Reading side-chain swaps on a minibinder for a tRNA methyltransferase

The starting design is a helical minibinder of 88 residues that sits on a largely loop-built surface of its target, tRNA (cytidine(34)-2'-O)-methyltransferase from Alphaproteobacteria. All structures here are predictions, and every verdict on binding comes from scoring those modelled interfaces, not from measurement.

Target sequence: MRIALYEPDIPQNTGNIFRLGACFGIPVDIIEPTGYIFNNKKFKRSAMDYIKEVKYKRHDDWNSFFDWTKINKFRLILLTTKAKKNYYNYNFKKNDILIFGRESAGVPSKIHELVDIRLKIPMKKNLRSLNVSSAAAIAVSEACKQLKILKF

Starting binder sequence: NEEFAELLDAFRRLYRVYDRYVPGFFPRLYREFVRFFRRFERGYARGRLTERDYDFYDEYFEYYYWEYRRVKRLREAYRAGDYDALLQ

On binder helix 1, Arg13 lies against target Arg58, while Arg16, Val17, Arg20 and Tyr21 meet target Asp60, Asp61 and Ser64. On helix 3, Glu62, Tyr65, Trp66 and Tyr68 cover the target loop from Pro33 to Ile37, and Arg69, Lys72 and Arg73 pair with target Glu7 and Asp9. Helix 4 reaches target Ser109 and Lys110.

Each round makes one or more swaps in the template, the best design so far, and is judged against it. Swaps always refer to the binder.

Round 1. What does p.Arg73Gln + p.Tyr83Asp + p.Asp84Lys do? Result: the variant is far inferior by the score. On helix 3, Arg73 forms salt bridges with target Glu7 and Asp9; on helix 4, Tyr83 rests on target Ser109 and Lys110, and Asp84 hydrogen-bonds to Ser109. None of the replacements keeps a steady contact. The binder shifts, gaining contacts early in helix 1 but losing hydrogen bonds to target Asp61 and Ser64. No single swap can be blamed.

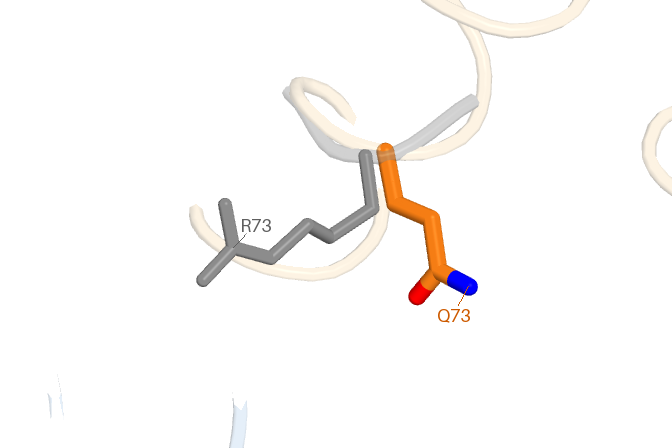
The p.Arg73Gln site, with the old binder laid onto the new pose, the old side chain gray and the new one orange; target residues, blue in these close-ups, are too distant to be drawn. Here and below, any dashes link polar atoms that lie close in one sampled model; the text counts only contacts that most of the models share.

Round 2. How does p.Arg13Pro + p.Glu62Met + p.Leu87Glu fare? Result: by the score it is far inferior, and no reliable pose emerges. In the template, Arg13 leans on target Arg58, Glu62 leans on target Ile37, and Leu87 has no steady partner. Proline lacks the backbone hydrogen a helix needs and may disturb helix 1, but it is not tested alone.

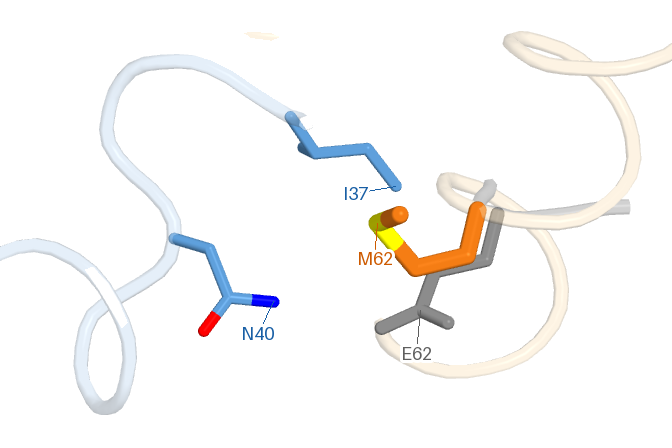
The p.Glu62Met swap, laid onto the earlier pose, with target Ile37 and Asn40.

Round 3. What follows from p.Lys72Thr + p.Arg73Ile + p.Leu87Phe? Result: this design is far inferior by the score. Lys72 pairs with target Glu7 and lies on Pro33, whereas Thr72 only grazes target Arg102 in a changed pose. Ile73 loses the arginine's salt bridges, and position 87 stays out of contact. Removing two positive charges beside an acidic patch is a plausible cause.

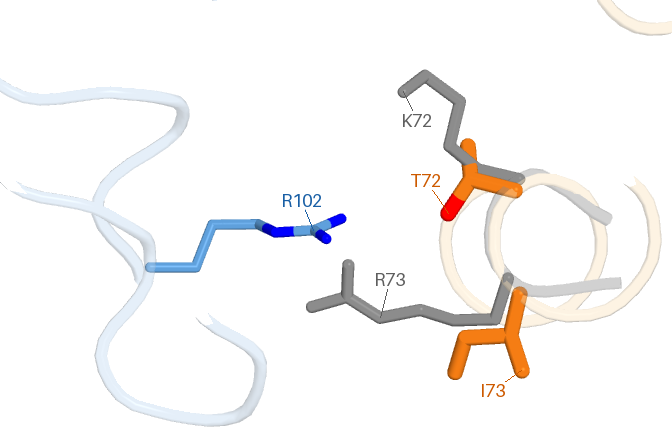
The p.Lys72Thr and p.Arg73Ile swaps near target Arg102, with the old binder laid onto the new pose.

Round 4. What happens with p.Lys72Glu alone? Result: it is inferior by the score. The salt bridge to target Glu7 becomes a meeting of two negative charges, and the contact with Pro33 goes. In a different pose, Glu72 pairs with target Arg102, which apparently does not compensate. This suggests that Glu7 prefers a positive neighbor.

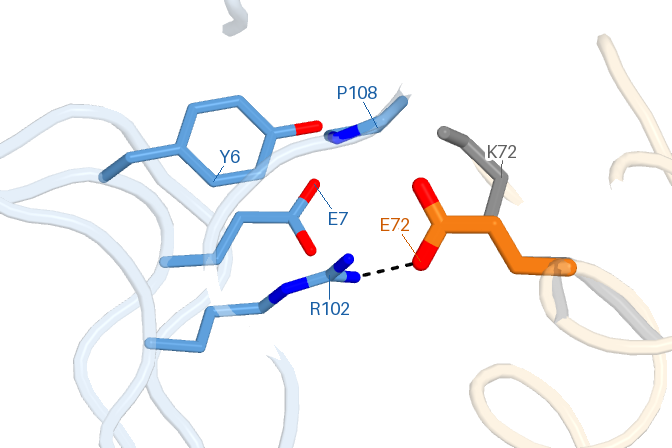
The p.Lys72Glu swap with target Tyr6, Glu7, Arg102 and Pro108, the old binder laid onto the new pose.

Round 5. How does p.Ala10Asp + p.Ala45Phe + p.Phe56Tyr compare? Result: the variant is superior by the score and becomes the template. Ala10 on helix 1 has no steady contact, but Asp10 forms a salt bridge with target Arg58 and both touches and hydrogen-bonds to Asn39. Nearby, binder Glu6 gains contacts with target Asn39 and Lys44. Positions 45 and 56, on helices 2 and 3, stay clear of the target. The contacts point to Asp10, although this round cannot separate the three swaps.

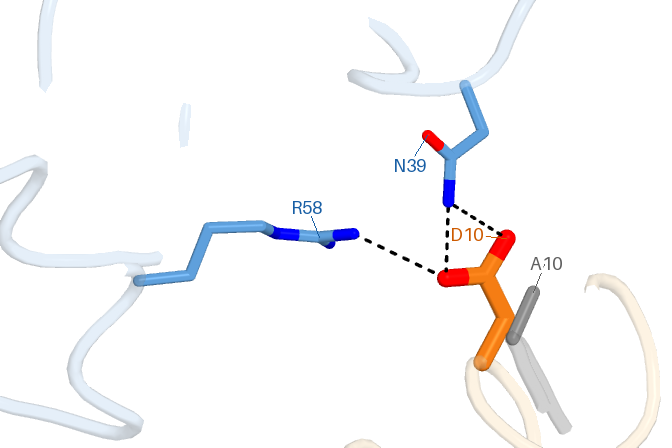
The p.Ala10Asp swap with target Asn39 and Arg58.

Round 6. What comes of p.Phe4Leu + p.Glu6Asp + p.Arg12Phe? Result: it proves far inferior by the score, with no dependable placement on the target. Of these helix 1 residues, only Glu6 has steady contacts in the template, with target Asn39 and Lys44. Aspartate keeps its charge but shortens its reach; the other swaps might instead unsettle the binder itself. The cause remains open.

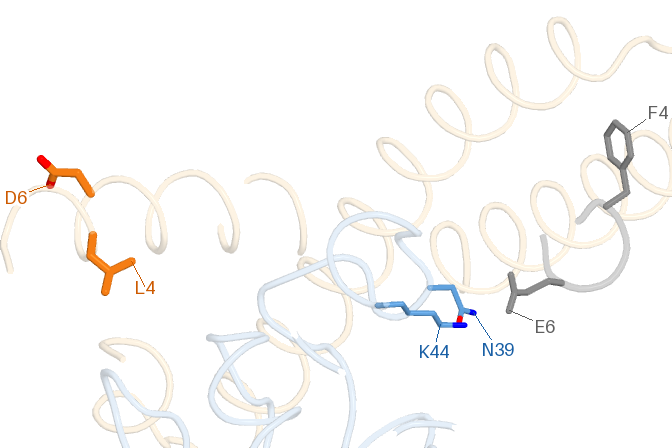
The p.Glu6Asp and p.Phe4Leu swaps, laid onto the earlier pose, with target Asn39 and Lys44.

Round 7. Does p.Tyr78Phe matter? Result: it is about level by the score, so the template stays. Neither side chain at this helix 3 position makes steady contact with the target, and the missing hydroxyl seems to cost nothing.

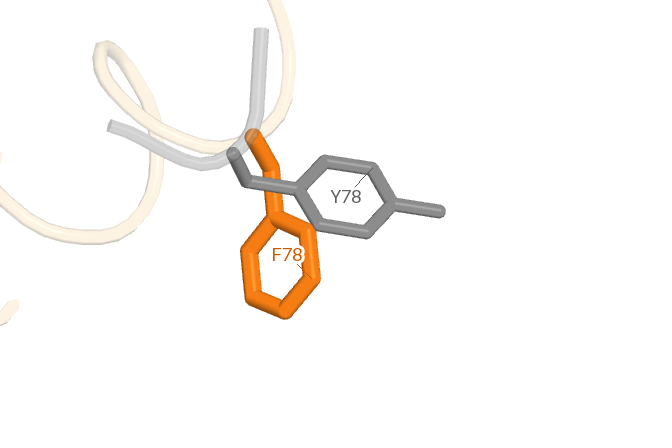
The p.Tyr78Phe swap, with no target residue near enough to draw.

Round 8. Where does p.Glu6Ile + p.Tyr65Ile + p.Tyr68Val lead? Result: to a design far inferior by the score, whose pose is uncertain. In the template, Tyr65 lies on target Pro33 and Ile37 and hydrogen-bonds to Thr34, including its backbone, while Tyr68 covers Pro33. Smaller, branched side chains offer neither a broad ring nor a hydroxyl. Ile6 also cannot pair with target Lys44, so the loss may be shared.

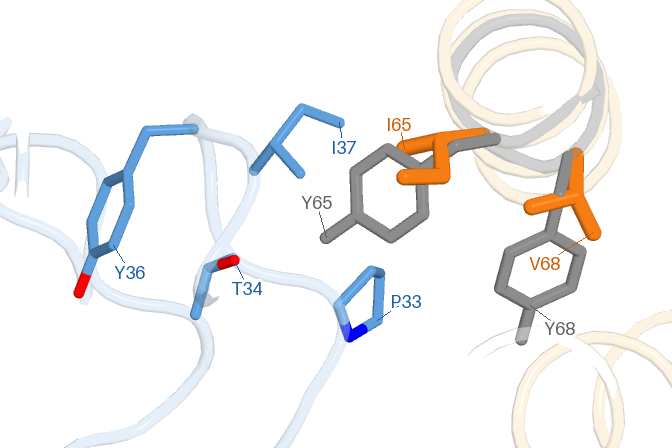
The p.Tyr65Ile and p.Tyr68Val swaps, laid onto the earlier pose, with target Pro33, Thr34, Tyr36 and Ile37.

Round 9. What is the effect of p.Asp84Glu? Result: the score is essentially unchanged, and the swap is not kept. Asp84 on helix 4 no longer has its starting hydrogen bond to target Ser109 in this template, and the longer glutamate finds no steady partner either.

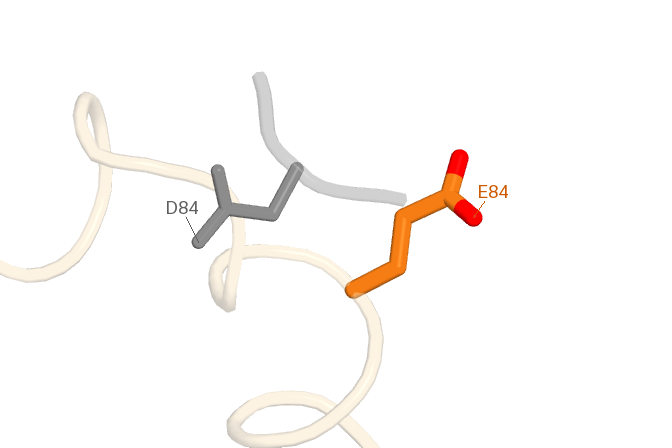
The p.Asp84Glu swap, with the old binder laid onto the new pose and no target residue within drawing range.

Round 10. What about p.Asp19Arg + p.Trp66Asp + p.Lys72Arg? Result: the variant roughly ties by the score, leaving the template in place. Arg72 preserves the lysine's contacts with target Glu7 and Pro33, and position 19 remains out of contact. Asp66 gives up the tryptophan's cover of target Gly35, Tyr36 and Ile37, while binder Arg69 moves from Pro33 to Gly35. Trp66 may be dispensable, or the other changes may offset its loss.

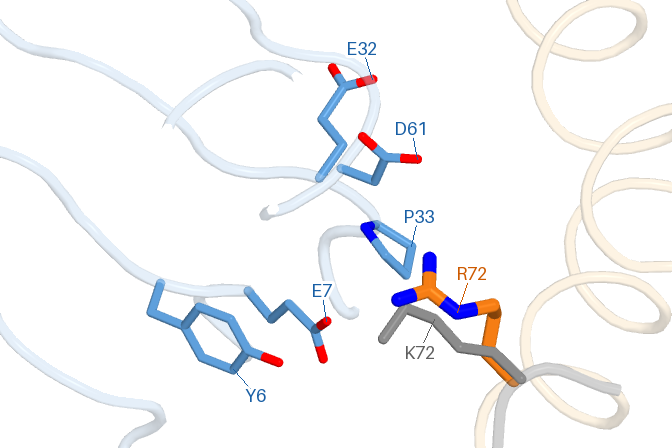
The p.Lys72Arg swap with target Tyr6, Glu7, Glu32, Pro33 and Asp61.

Round 11. How does p.Glu62Leu do on its own? Result: it is far inferior by the score, and the model cannot place the binder with confidence. Glu62 rests against target Ile37, which might seem a natural partner for leucine. That contact does not explain the outcome, but it warns against choosing a side chain from one hydrophobic neighbor.

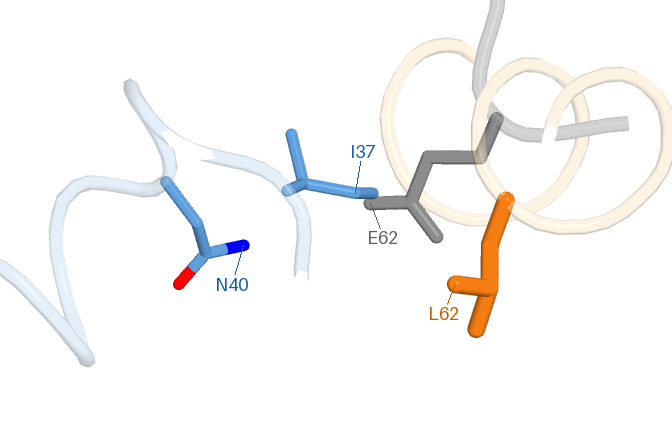
The p.Glu62Leu swap with target Ile37 and Asn40.

Round 12. What does p.Asp10Asn change? Result: the design is superior by the score and takes over as the template. Asp10 has a salt bridge to target Arg58 and contacts with Asn39; Asn10 instead hydrogen-bonds to Arg58 and the backbone of target Phe38. An amide can both donate and accept hydrogen bonds, which probably suits this spot. Binder Asp9 now supplies a salt bridge to Arg58, while binder Glu3 lets go of target Lys41.

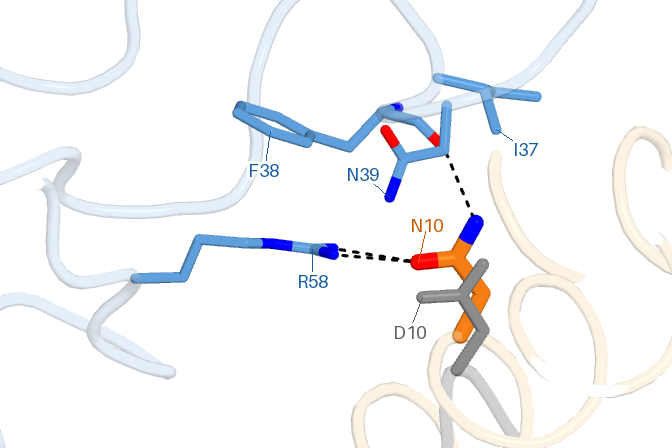
The p.Asp10Asn swap with target Ile37, Phe38, Asn39 and Arg58.

Round 13. What happens on making p.Asn10Ala? Result: the variant is far inferior by the score. Alanine makes neither of the hydrogen bonds to target Phe38 and Arg58, and binder Arg13 loses its own bond to the Arg58 backbone. Since Phe45 and Tyr56 are still present, this isolates the value of position 10 and supports a role for it in round 5.

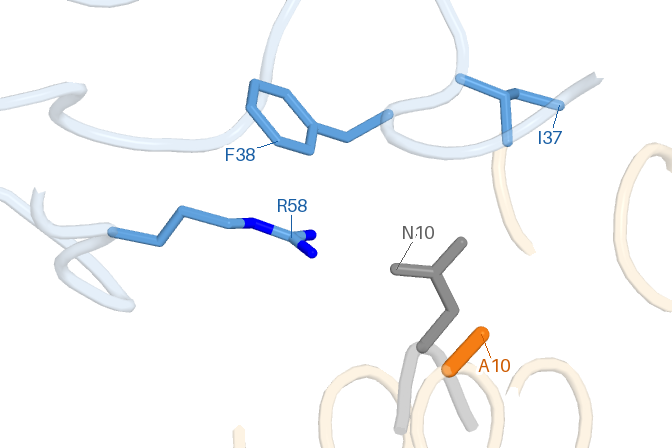
The p.Asn10Ala swap with target Ile37, Phe38 and Arg58.

Round 14. How is p.Arg16His + p.Val17Phe + p.Lys72Gln received? Result: by the score, it is far inferior. His16 touches and hydrogen-bonds to target Asp60 but loses the arginine's salt bridge, and Phe17 touches Asp60 as valine does. Gln72 keeps target Pro33 without pairing with Glu7. Other contacts, with target Tyr36, Asp61 and Ser64, also go. The two lost charge pairs probably outweigh a new one between binder Glu2 and target Lys52.

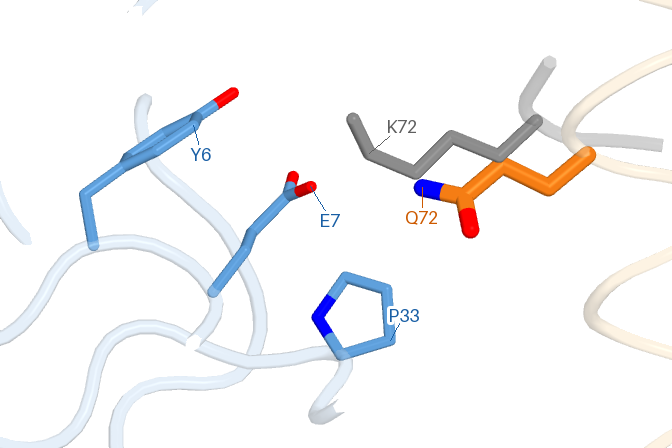
The p.Lys72Gln swap with target Tyr6, Glu7 and Pro33.

Round 15. What does p.Arg13Lys bring? Result: it is inferior by the score. Arg13 lies against target Arg58 despite their like charges and hydrogen-bonds to its backbone. Lysine keeps the charge and the packing but not the bond, suggesting that arginine's flat, donor-rich tip matters here.

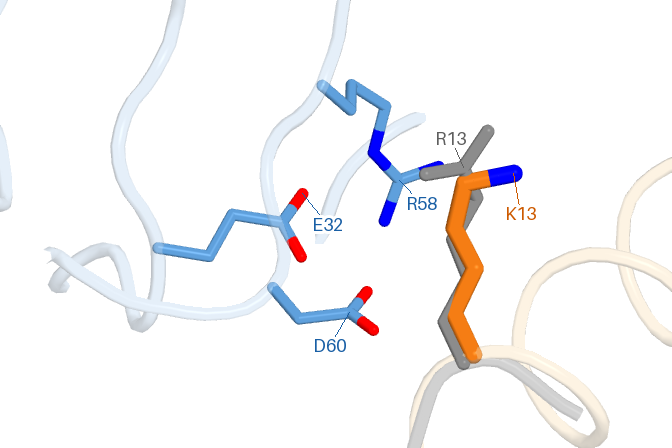
The p.Arg13Lys swap with target Glu32, Arg58 and Asp60.

Round 16. How does p.Glu6His turn out? Result: it is about even by the score and is not adopted. His6 still touches target Asn39 but drops the salt bridge to Lys44, which binder Glu3 picks up. Binder Tyr65 also gains contact with target Pro33. A neighbor's ability to take over may explain the tolerance.

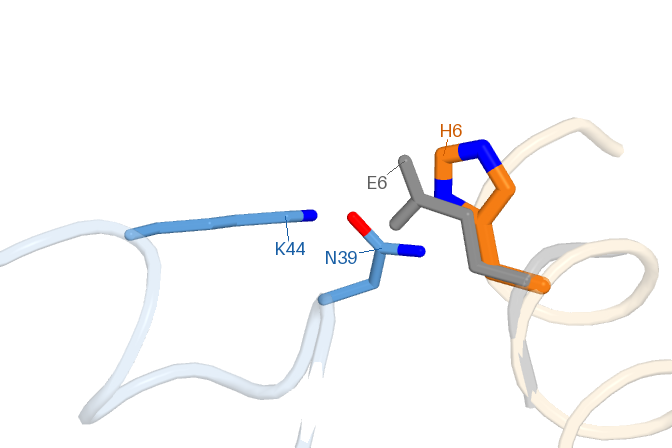
The p.Glu6His swap with target Asn39 and Lys44.

Round 17. What results from p.Arg13Gln? Result: the design is far inferior by the score. Gln13 hydrogen-bonds to target Glu32, Arg58 and Asp60, but lacks the arginine's packing on Arg58 and its backbone bond. Binder Asp9 also loses its salt bridge to Arg58. Extra hydrogen bonds, and relief from a like charge, apparently cannot replace that arrangement.

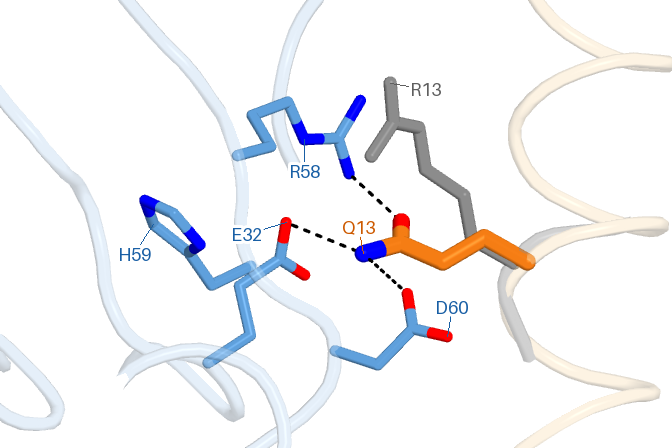
The p.Arg13Gln swap with target Glu32, Arg58, His59 and Asp60.

Round 18. What does p.Arg13Ile + p.Asp58Asn + p.Lys72Met yield? Result: a variant inferior by the score. Ile13 still lies on target Arg58 but cannot bond to its backbone. Binder Asp58 only brushes target Asn40, and Asn58 has no steady contact; Met72 loses both Glu7 and Pro33. Salt bridges from binder Asp9 to target Arg58 and from binder Arg69 to target Asp9 also vanish. Retained packing may explain why the drop is milder than with Gln13, though the companion swaps blur the comparison.

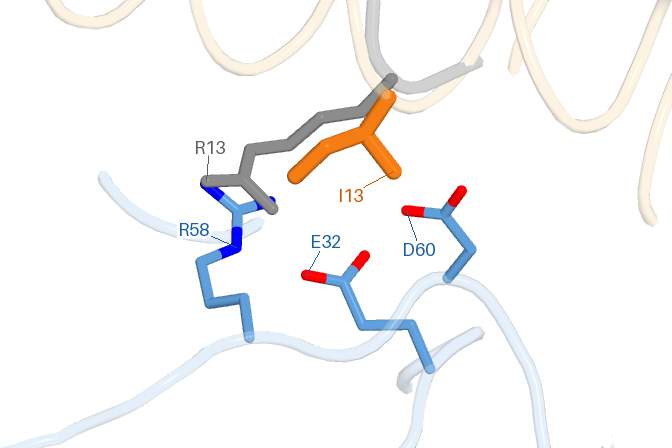
The p.Arg13Ile swap with target Glu32, Arg58 and Asp60.

The best design is the template from round 12, carrying p.Ala10Asn + p.Ala45Phe + p.Phe56Tyr relative to the start. It is far superior to the starting design by the score, and its interface is predicted with confidence.

Final binder sequence: NEEFAELLDNFRRLYRVYDRYVPGFFPRLYREFVRFFRRFERGYFRGRLTERDYDYYDEYFEYYYWEYRRVKRLREAYRAGDYDALLQ

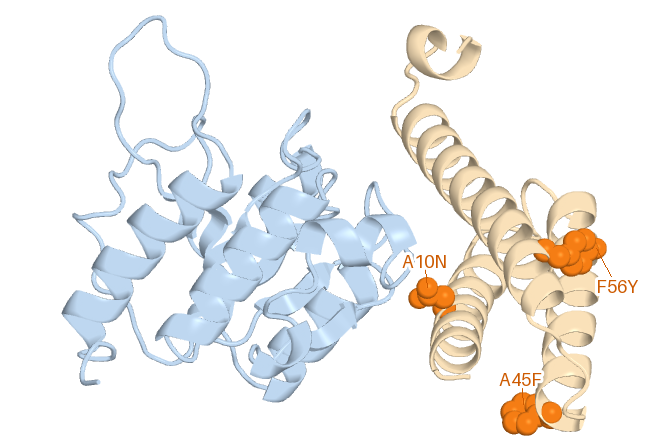
The whole final complex, with the target pale blue, the binder pale orange and the side chains that differ from the start as orange spheres.

The predictions favor a binder that holds this target with helices 1 and 3. On helix 1, the clearest preferences surround target Arg58: asparagine at binder position 10, which also reaches the Phe38 backbone, and arginine at 13, which combines packing with a backbone hydrogen bond. Binder Asp9 adds a salt bridge there. Arg16 and Arg20 complement the target's acidic Asp60 and Asp61, though neither is tested alone.

On helix 3, the models favor glutamate at 62 and a long positive side chain at 72, facing target Glu7. Tyr65, Tyr68 and Arg69 cover the target's Pro33 loop and seem worth keeping, on less direct evidence. Histidine at 6 and conservative swaps at 78 and 84 are tolerated. The changes to avoid, by these predictions, are alanine at 10, any of the tried replacements for Arg13, leucine at 62 and a negative charge at 72.